Engineer: The target is a bacterial bAvd-like domain-containing protein, and the site is a mostly helical surface with both hydrophobic and charged side chains.

Target sequence: MPIFAKIYDFYKNLSQAITSFPKAKRYTLGQRLDQIALDIIELVITARYLVRDQKLQALQKVSTKLDLLKILLRLASDTKSIDNNKYQQLASQVLEIGKMLGGWIKTVR

Starting minibinder, 94 residues: SLRAALKARWEELLEEEAALRRRYERRIAEARENLEGDELDEAKRAIFEDYRRKFFVILAQLYATFQAIRAVAAAQGDPNYDLFGPDGAADDSD

Structure prediction before any mutation:
């Protein structure tokens, strides 16, 4: 499944970016970003074991968490934890995952 | 079959991740019982960092197993096989 590969690549890039956060932000904003990303991964890898309605609910939680990631990534850029080029790269990956998630949701019915 | 063996490995890794998460949640609960204020916040950060590090090791193995399943499915004439789609769930019952 391409969505899992995209999420894996995104998490690797996010993890590397967080190591470069200012110390004051690394264990606050950085840890929150990391925690949300790990929640997304766990929801995705467990979703295949859920029945239709529960699977849809899990995927909708992923969508909500992706929206939160977009907001916190913008905050990371606004507070100079990542530069604009890194922000655009990470935000583009989140947008792509969101599109793939929308496609997956349509197949669940 | 080879695809079934790889799916069994995937299931083993998921069980390892579930056990890791249960341990993480237990450690957080213990910290809340025994600590408060700044000491609690510091403990929660350390517990999360340990969990994150160990989770990433399991995630790398999940990724490798996922890619192996895709490669085997493609070699068997099923290049659009999706472990997380309806077809993947049906295969799990076999």

Analyst: Every structure and effect on binding here is a computed estimate, not a measurement. Each candidate is compared with the working design, the best binder so far.

Engineer: Binder Arg21, in helix 1, forms a salt bridge with target Glu42. Does glutamine in its place damage the interface?

Analyst: Yes, binding likely suffers greatly. No reliable pose emerges, perhaps because a neutral amide cannot replace the charge pairing.

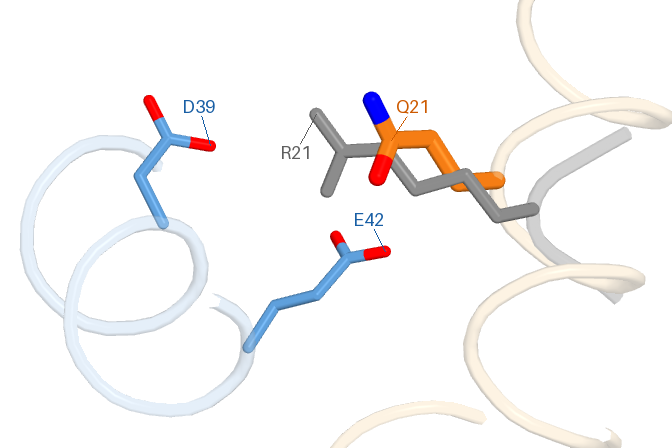
Glutamine (orange) in place of Arg21 (gray), overlaid on the earlier pose, with target Asp39 and Glu42 (blue). Dashes in these pictures mark polar contacts in a single prediction; a bond that most other predictions lack is treated as absent in the text.

Engineer: In helix 2, Phe56 rests on target Tyr11 and Lys12, while Leu62 grazes target Phe4 and Ile45. How does tyrosine in place of Phe56, with alanine in place of Leu62, fare?

Analyst: About equally, by prediction. Tyr56 keeps target Tyr11 and Ala62 grazes target Phe4, suggesting that position 62 needs little bulk.

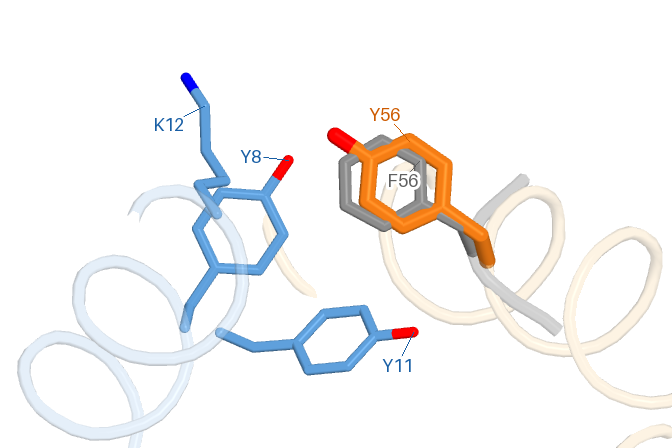
Tyrosine in place of Phe56, with target Tyr8, Tyr11 and Lys12.

Engineer: Binder Arg45 just reaches target Tyr27 and Gln31. Does asparagine in its place disrupt association?

Analyst: No, predicted association is essentially unaffected. Asn45 still brushes target Gln31, and binder Tyr51 gains a hydrogen bond to target Glu42. Position 45 seems peripheral.

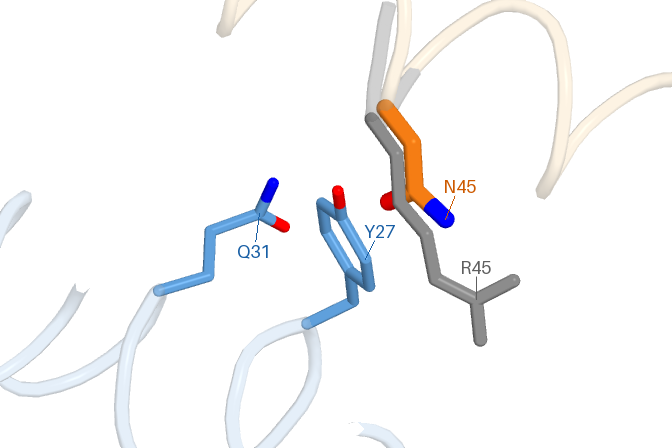
Asparagine in place of Arg45, with target Tyr27 and Gln31.

Engineer: Does histidine in place of Leu62, which lightly touches target Phe4 and Ile45, harm the interface?

Analyst: Yes, binding likely suffers badly. His62 presses against both, and binder Asp92 loses its salt bridge to target Arg48. Burying a polar ring among hydrophobic groups may cost more than the contact repays.

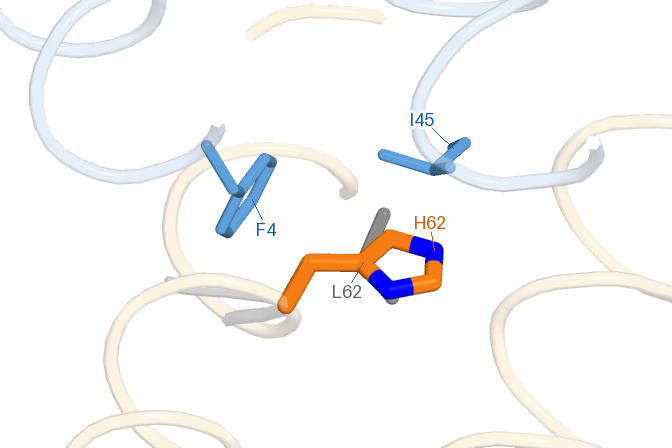
Histidine in place of Leu62, with target Phe4 and Ile45.

Engineer: Binder Tyr51 lies against target Leu38, and Leu59 against target Phe4, Tyr8 and Ile41. How does phenylalanine in place of Tyr51, with glutamate in place of Leu59, compare?

Analyst: It is predicted to fare far worse, with no dependable pose. A charge in that hydrophobic patch is a plausible cause, though neither change is tested alone.

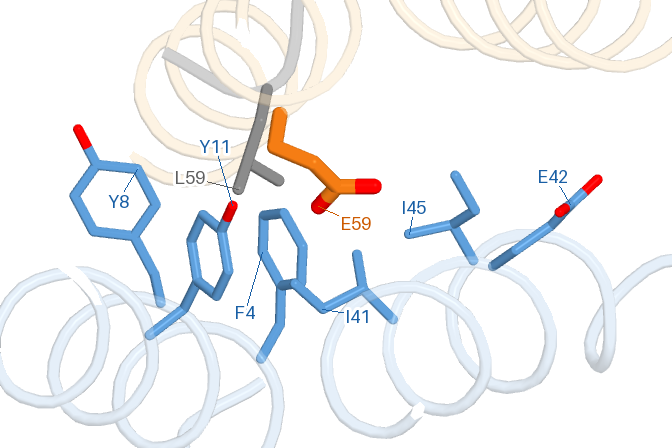
Glutamate in place of Leu59, overlaid on the earlier pose, with target Phe4, Tyr8 and Ile41.

Engineer: Binder Tyr63 covers target Phe4, Ala5 and Tyr8. Does leucine in its place disrupt association?

Analyst: Yes, modelled association is severely disrupted, and the binder's placement becomes uncertain. Leucine probably cannot match the ring's broad, flat surface against the target's aromatics.

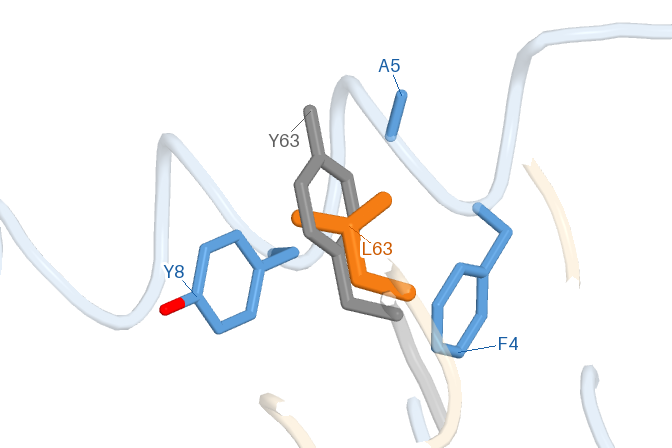
Leucine in place of Tyr63, with target Phe4, Ala5 and Tyr8.

Engineer: Binder Arg21 pairs with target Glu42, while Asp82, in a binder loop, has no stable contact. Do tyrosine in place of Arg21 and tryptophan in place of Asp82 damage the interface?

Analyst: Yes, binding likely suffers greatly, and no convincing pose appears. Losing the positive charge would fit the glutamine result, but Trp82 may contribute.

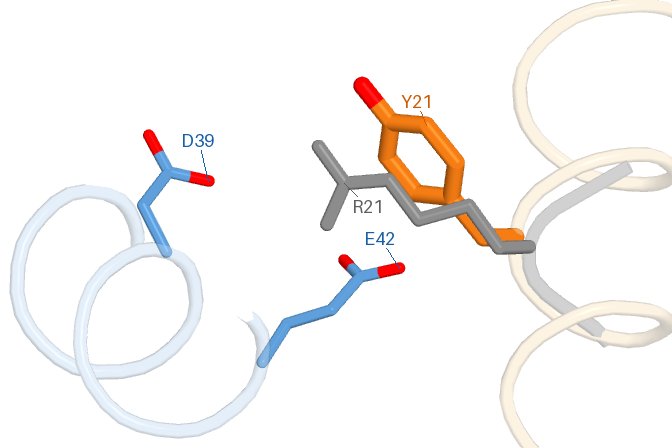
Tyrosine in place of Arg21, overlaid on the earlier pose, with target Asp39 and Glu42.

Engineer: Binder Glu11 leans on target Tyr49 and hydrogen-bonds to it. How does aspartate in its place fare?

Analyst: About equally in the predictions. The shorter acid keeps the hydrogen bond, which may be enough. The starting binder remains the working design.

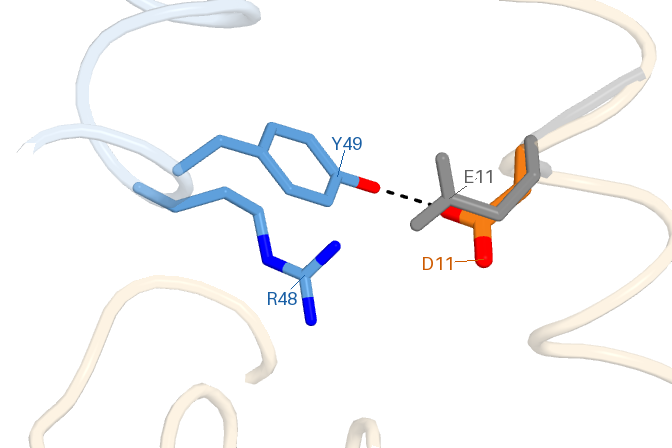
Aspartate in place of Glu11, with target Arg48 and Tyr49.

Engineer: Phe66, in helix 2, sits against target Phe4. Does tyrosine in its place disrupt association?

Analyst: No, association is predicted to improve, and Tyr66 joins the working design. Its ring still meets target Phe4, so the contacts leave the gain unexplained.

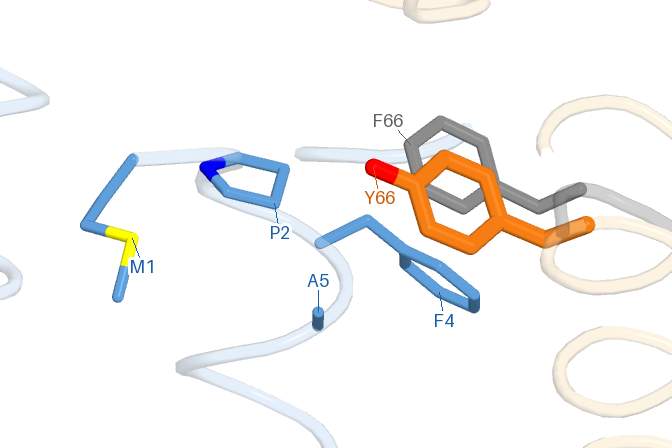
Tyrosine in place of Phe66, with target Pro2, Phe4 and Ala5.

Engineer: Phe84, in the binder's loop, nestles among target Ile3, Phe4, Val44, Ile45, Arg48 and Trp104. Does arginine in its place hurt the interface?

Analyst: Yes, binding likely suffers. Arg84 only skims target Arg48 and Lys55. It presumably forfeits hydrophobic packing while bringing positive charges together.

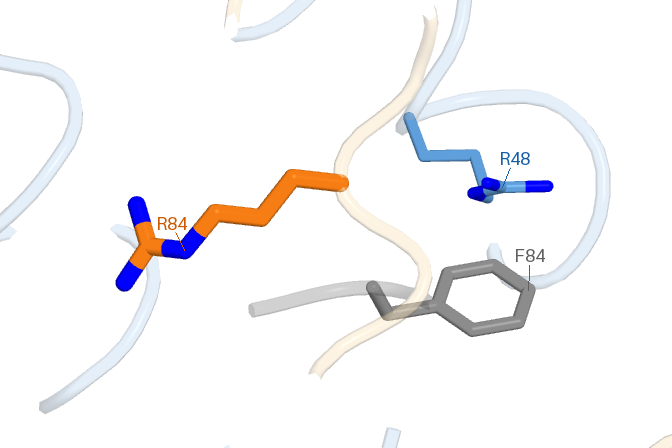
Arginine in place of Phe84, with target Arg48 and the old binder overlaid on the new pose.

Engineer: Binder Phe48 spans target Gln31, Asp34, Gln35 and Leu38, while Ala89, in helix 3, has no lasting contact. How does serine in place of Phe48, with tryptophan in place of Ala89, fare?

Analyst: Far worse, by prediction. Trp89 reaches target Trp104, but Ser48 makes no stable contact. Losing the ring may be responsible, although the changes cannot be separated.

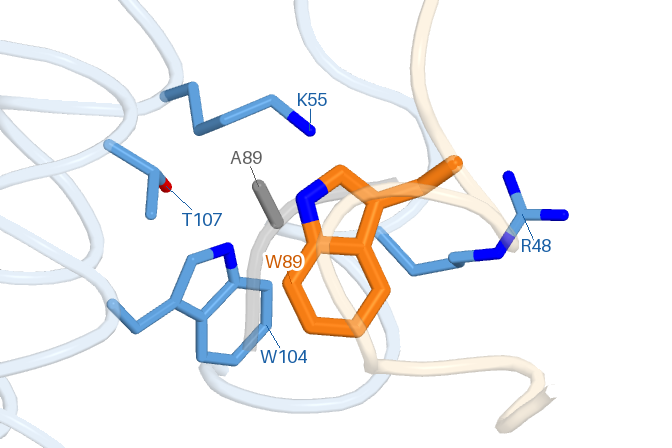
Tryptophan in place of Ala89, with target Trp104 and Thr107 and the old binder overlaid on the new pose.

Engineer: Leu14, in helix 1, contacts target Ile45 and Tyr49. Does alanine in its place disrupt association?

Analyst: No, computed association is promoted, so Ala14 is kept. It retains target Tyr49, and binder Glu11 gains a salt bridge to target Arg48. A smaller side chain may let its neighbours settle more favorably.

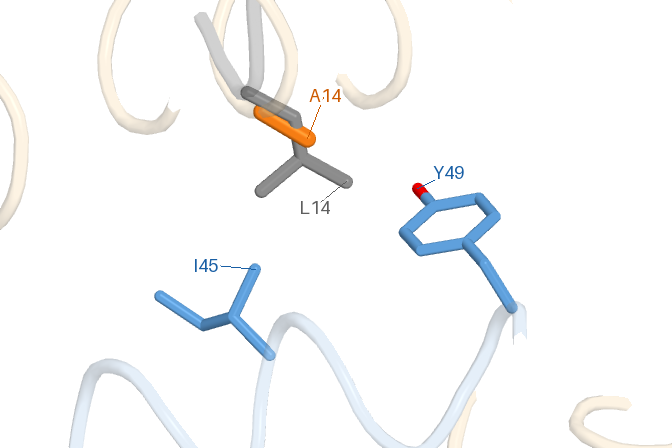
Alanine in place of Leu14, with target Ile45 and Tyr49.

Engineer: Does tyrosine in place of Phe48, the ring over target Gln31, Asp34, Gln35 and Leu38, damage the interface?

Analyst: Yes, binding likely weakens. Tyr48 hydrogen-bonds to target Asp34 and the backbone of target Gln35, but loses target Leu38. The new bonds apparently do not repay the lost packing and the cost of shedding water.

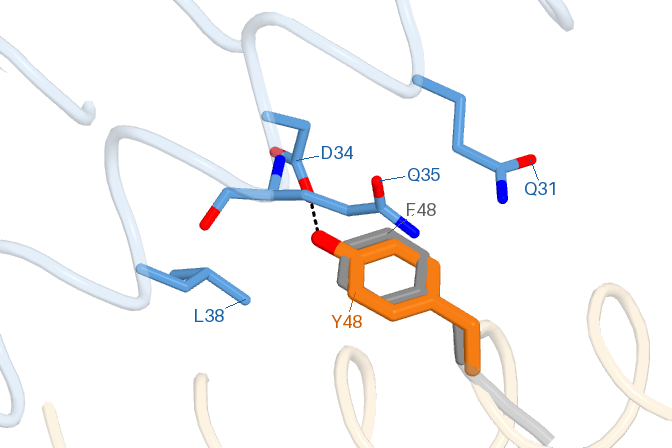
Tyrosine in place of Phe48, with target Gln31, Asp34, Gln35 and Leu38.

Engineer: Binder Arg52 lies along target Leu38 and forms a salt bridge with target Asp34. How does isoleucine in its place compare?

Analyst: It is expected to fare worse. Ile52 keeps only target Leu38, suggesting that the charge pairing matters.

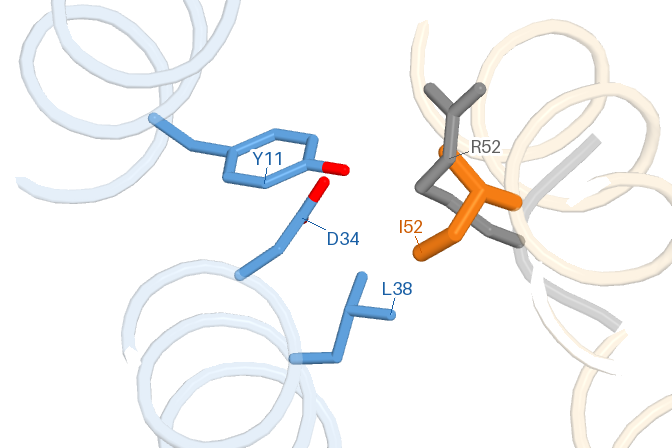
Isoleucine in place of Arg52, with target Tyr11, Asp34 and Leu38.

Engineer: Binder Glu11 now engages target Arg48 and Tyr49, while binder Glu17 sits near target Glu42, another acid. Do aspartate in place of Glu11 and leucine in place of Glu17 disrupt association?

Analyst: No, predicted association improves, and both carry forward. Asp11 keeps target Tyr49 but loses the salt bridge, Leu17 brushes target Glu42 and Ile45, and binder Arg21 regains its bridge to that glutamate. Relief of charge repulsion is plausible, since Asp11 alone looks neutral earlier, but Leu17 is never isolated.

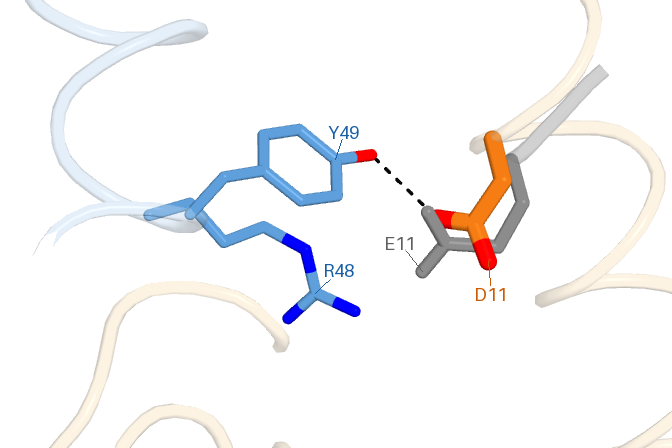
Aspartate in place of Glu11, with target Arg48 and Tyr49.

Engineer: Asp94, at the binder's C-terminus, has no persistent contact. Does glutamate in its place harm the interface?

Analyst: No, binding likely holds. Glu94 finds no steady partner either, probably because it lies outside the interface.

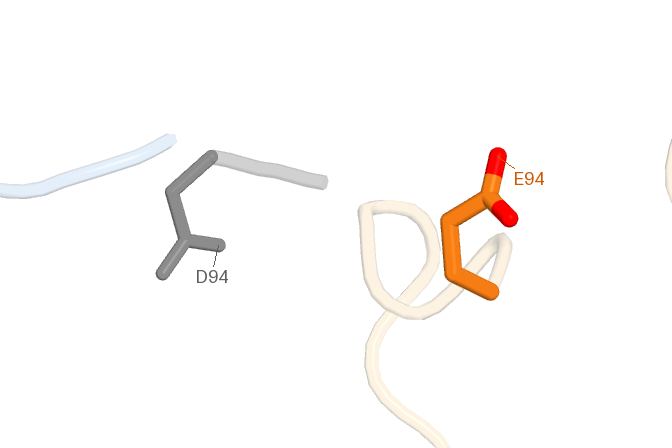
Glutamate in place of Asp94, with the old binder overlaid on the new pose and no target residue nearby.

Engineer: Binder Trp10 touches target Phe4 and Ile45 and hydrogen-bonds to target Tyr49, while binder Arg70 meets target Pro2. How does valine in place of Trp10, with methionine in place of Arg70, fare?

Analyst: About equally, as modelled. Val10 hardly reaches target Tyr49, and Met70 keeps target Pro2. Binder Leu62 closes onto target Phe4 and Ile45, possibly compensating for the missing ring.

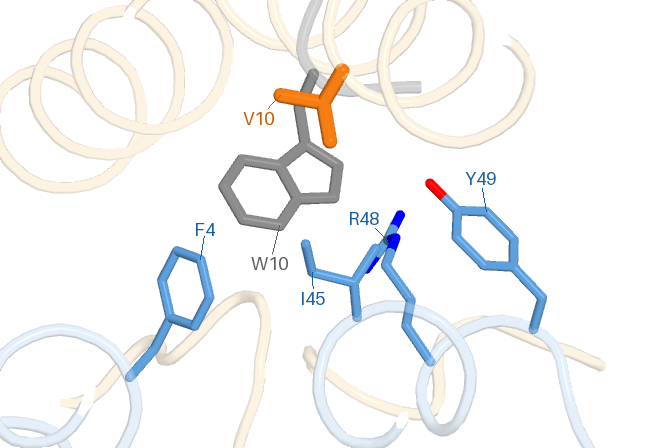
Valine in place of Trp10, with target Phe4, Ile45, Arg48 and Tyr49.

Engineer: Binder Phe56 rests on target Tyr11. Does tryptophan in its place disrupt association?

Analyst: No, association is predicted to stay much the same. Trp56 also reaches target Tyr8 and Lys12, but the smaller ring seems sufficient.

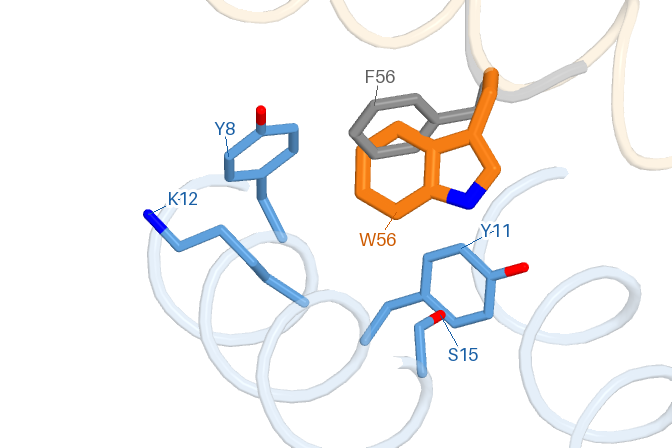
Tryptophan in place of Phe56, with target Tyr8, Tyr11 and Lys12.

Engineer: Does tyrosine in place of Phe84, in the pocket around target Phe4, Val44, Ile45 and Trp104, damage the interface?

Analyst: No, binding likely holds, and the working design is unchanged. Tyr84 keeps most of the packing, losing target Ile45 but hydrogen-bonding to the backbone of target Val44, perhaps an even trade.

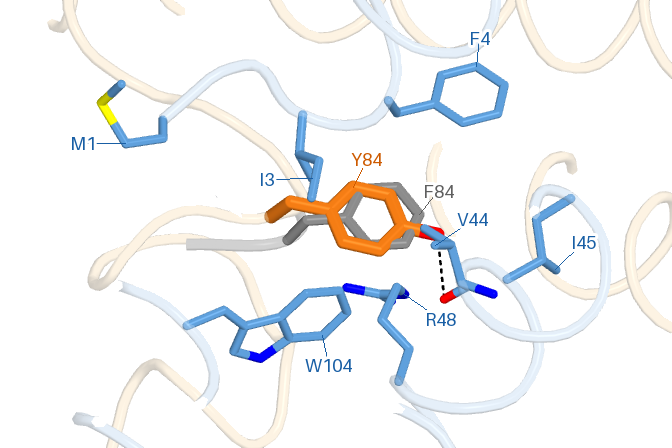
Tyrosine in place of Phe84, with target Phe4, Val44, Arg48 and Trp104.

Engineer: Which candidate is best overall?

Analyst: The one carrying Asp11, Ala14, Leu17 and Tyr66. It is predicted to bind far better than the start, with a confidently modelled interface.

Its sequence: SLRAALKARWDELAEELAALRRRYERRIAEARENLEGDELDEAKRAIFEDYRRKFFVILAQLYATYQAIRAVAAAQGDPNYDLFGPDGAADDSD

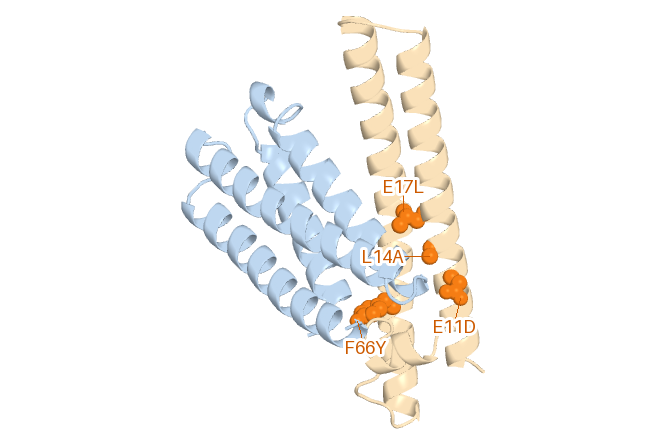
The final complex, with the target pale blue, the binder pale orange and side chains that differ from the start as orange spheres.

Engineer: What does this target want from a binder?

Analyst: The predictions favor a hydrophobic, largely aromatic core: binder Leu59, Tyr63 and Tyr66 around target Phe4, phenylalanine at 48 against target Leu38, and phenylalanine or tyrosine at 84 beside target Trp104. They also favor arginines at binder positions 21 and 52, the first pairing with target Asp39 and Glu42, the second with target Asp34.

In the binder's helix 1, they prefer a small residue at 14 and, as a pair, aspartate at 11 with leucine at 17. Position 56 accepts different aromatics, and 45 and 94 appear tolerant. They argue against removing either key arginine, leucine at 63, histidine at 62, tyrosine at 48, and charge at 84 or, less certainly, 59.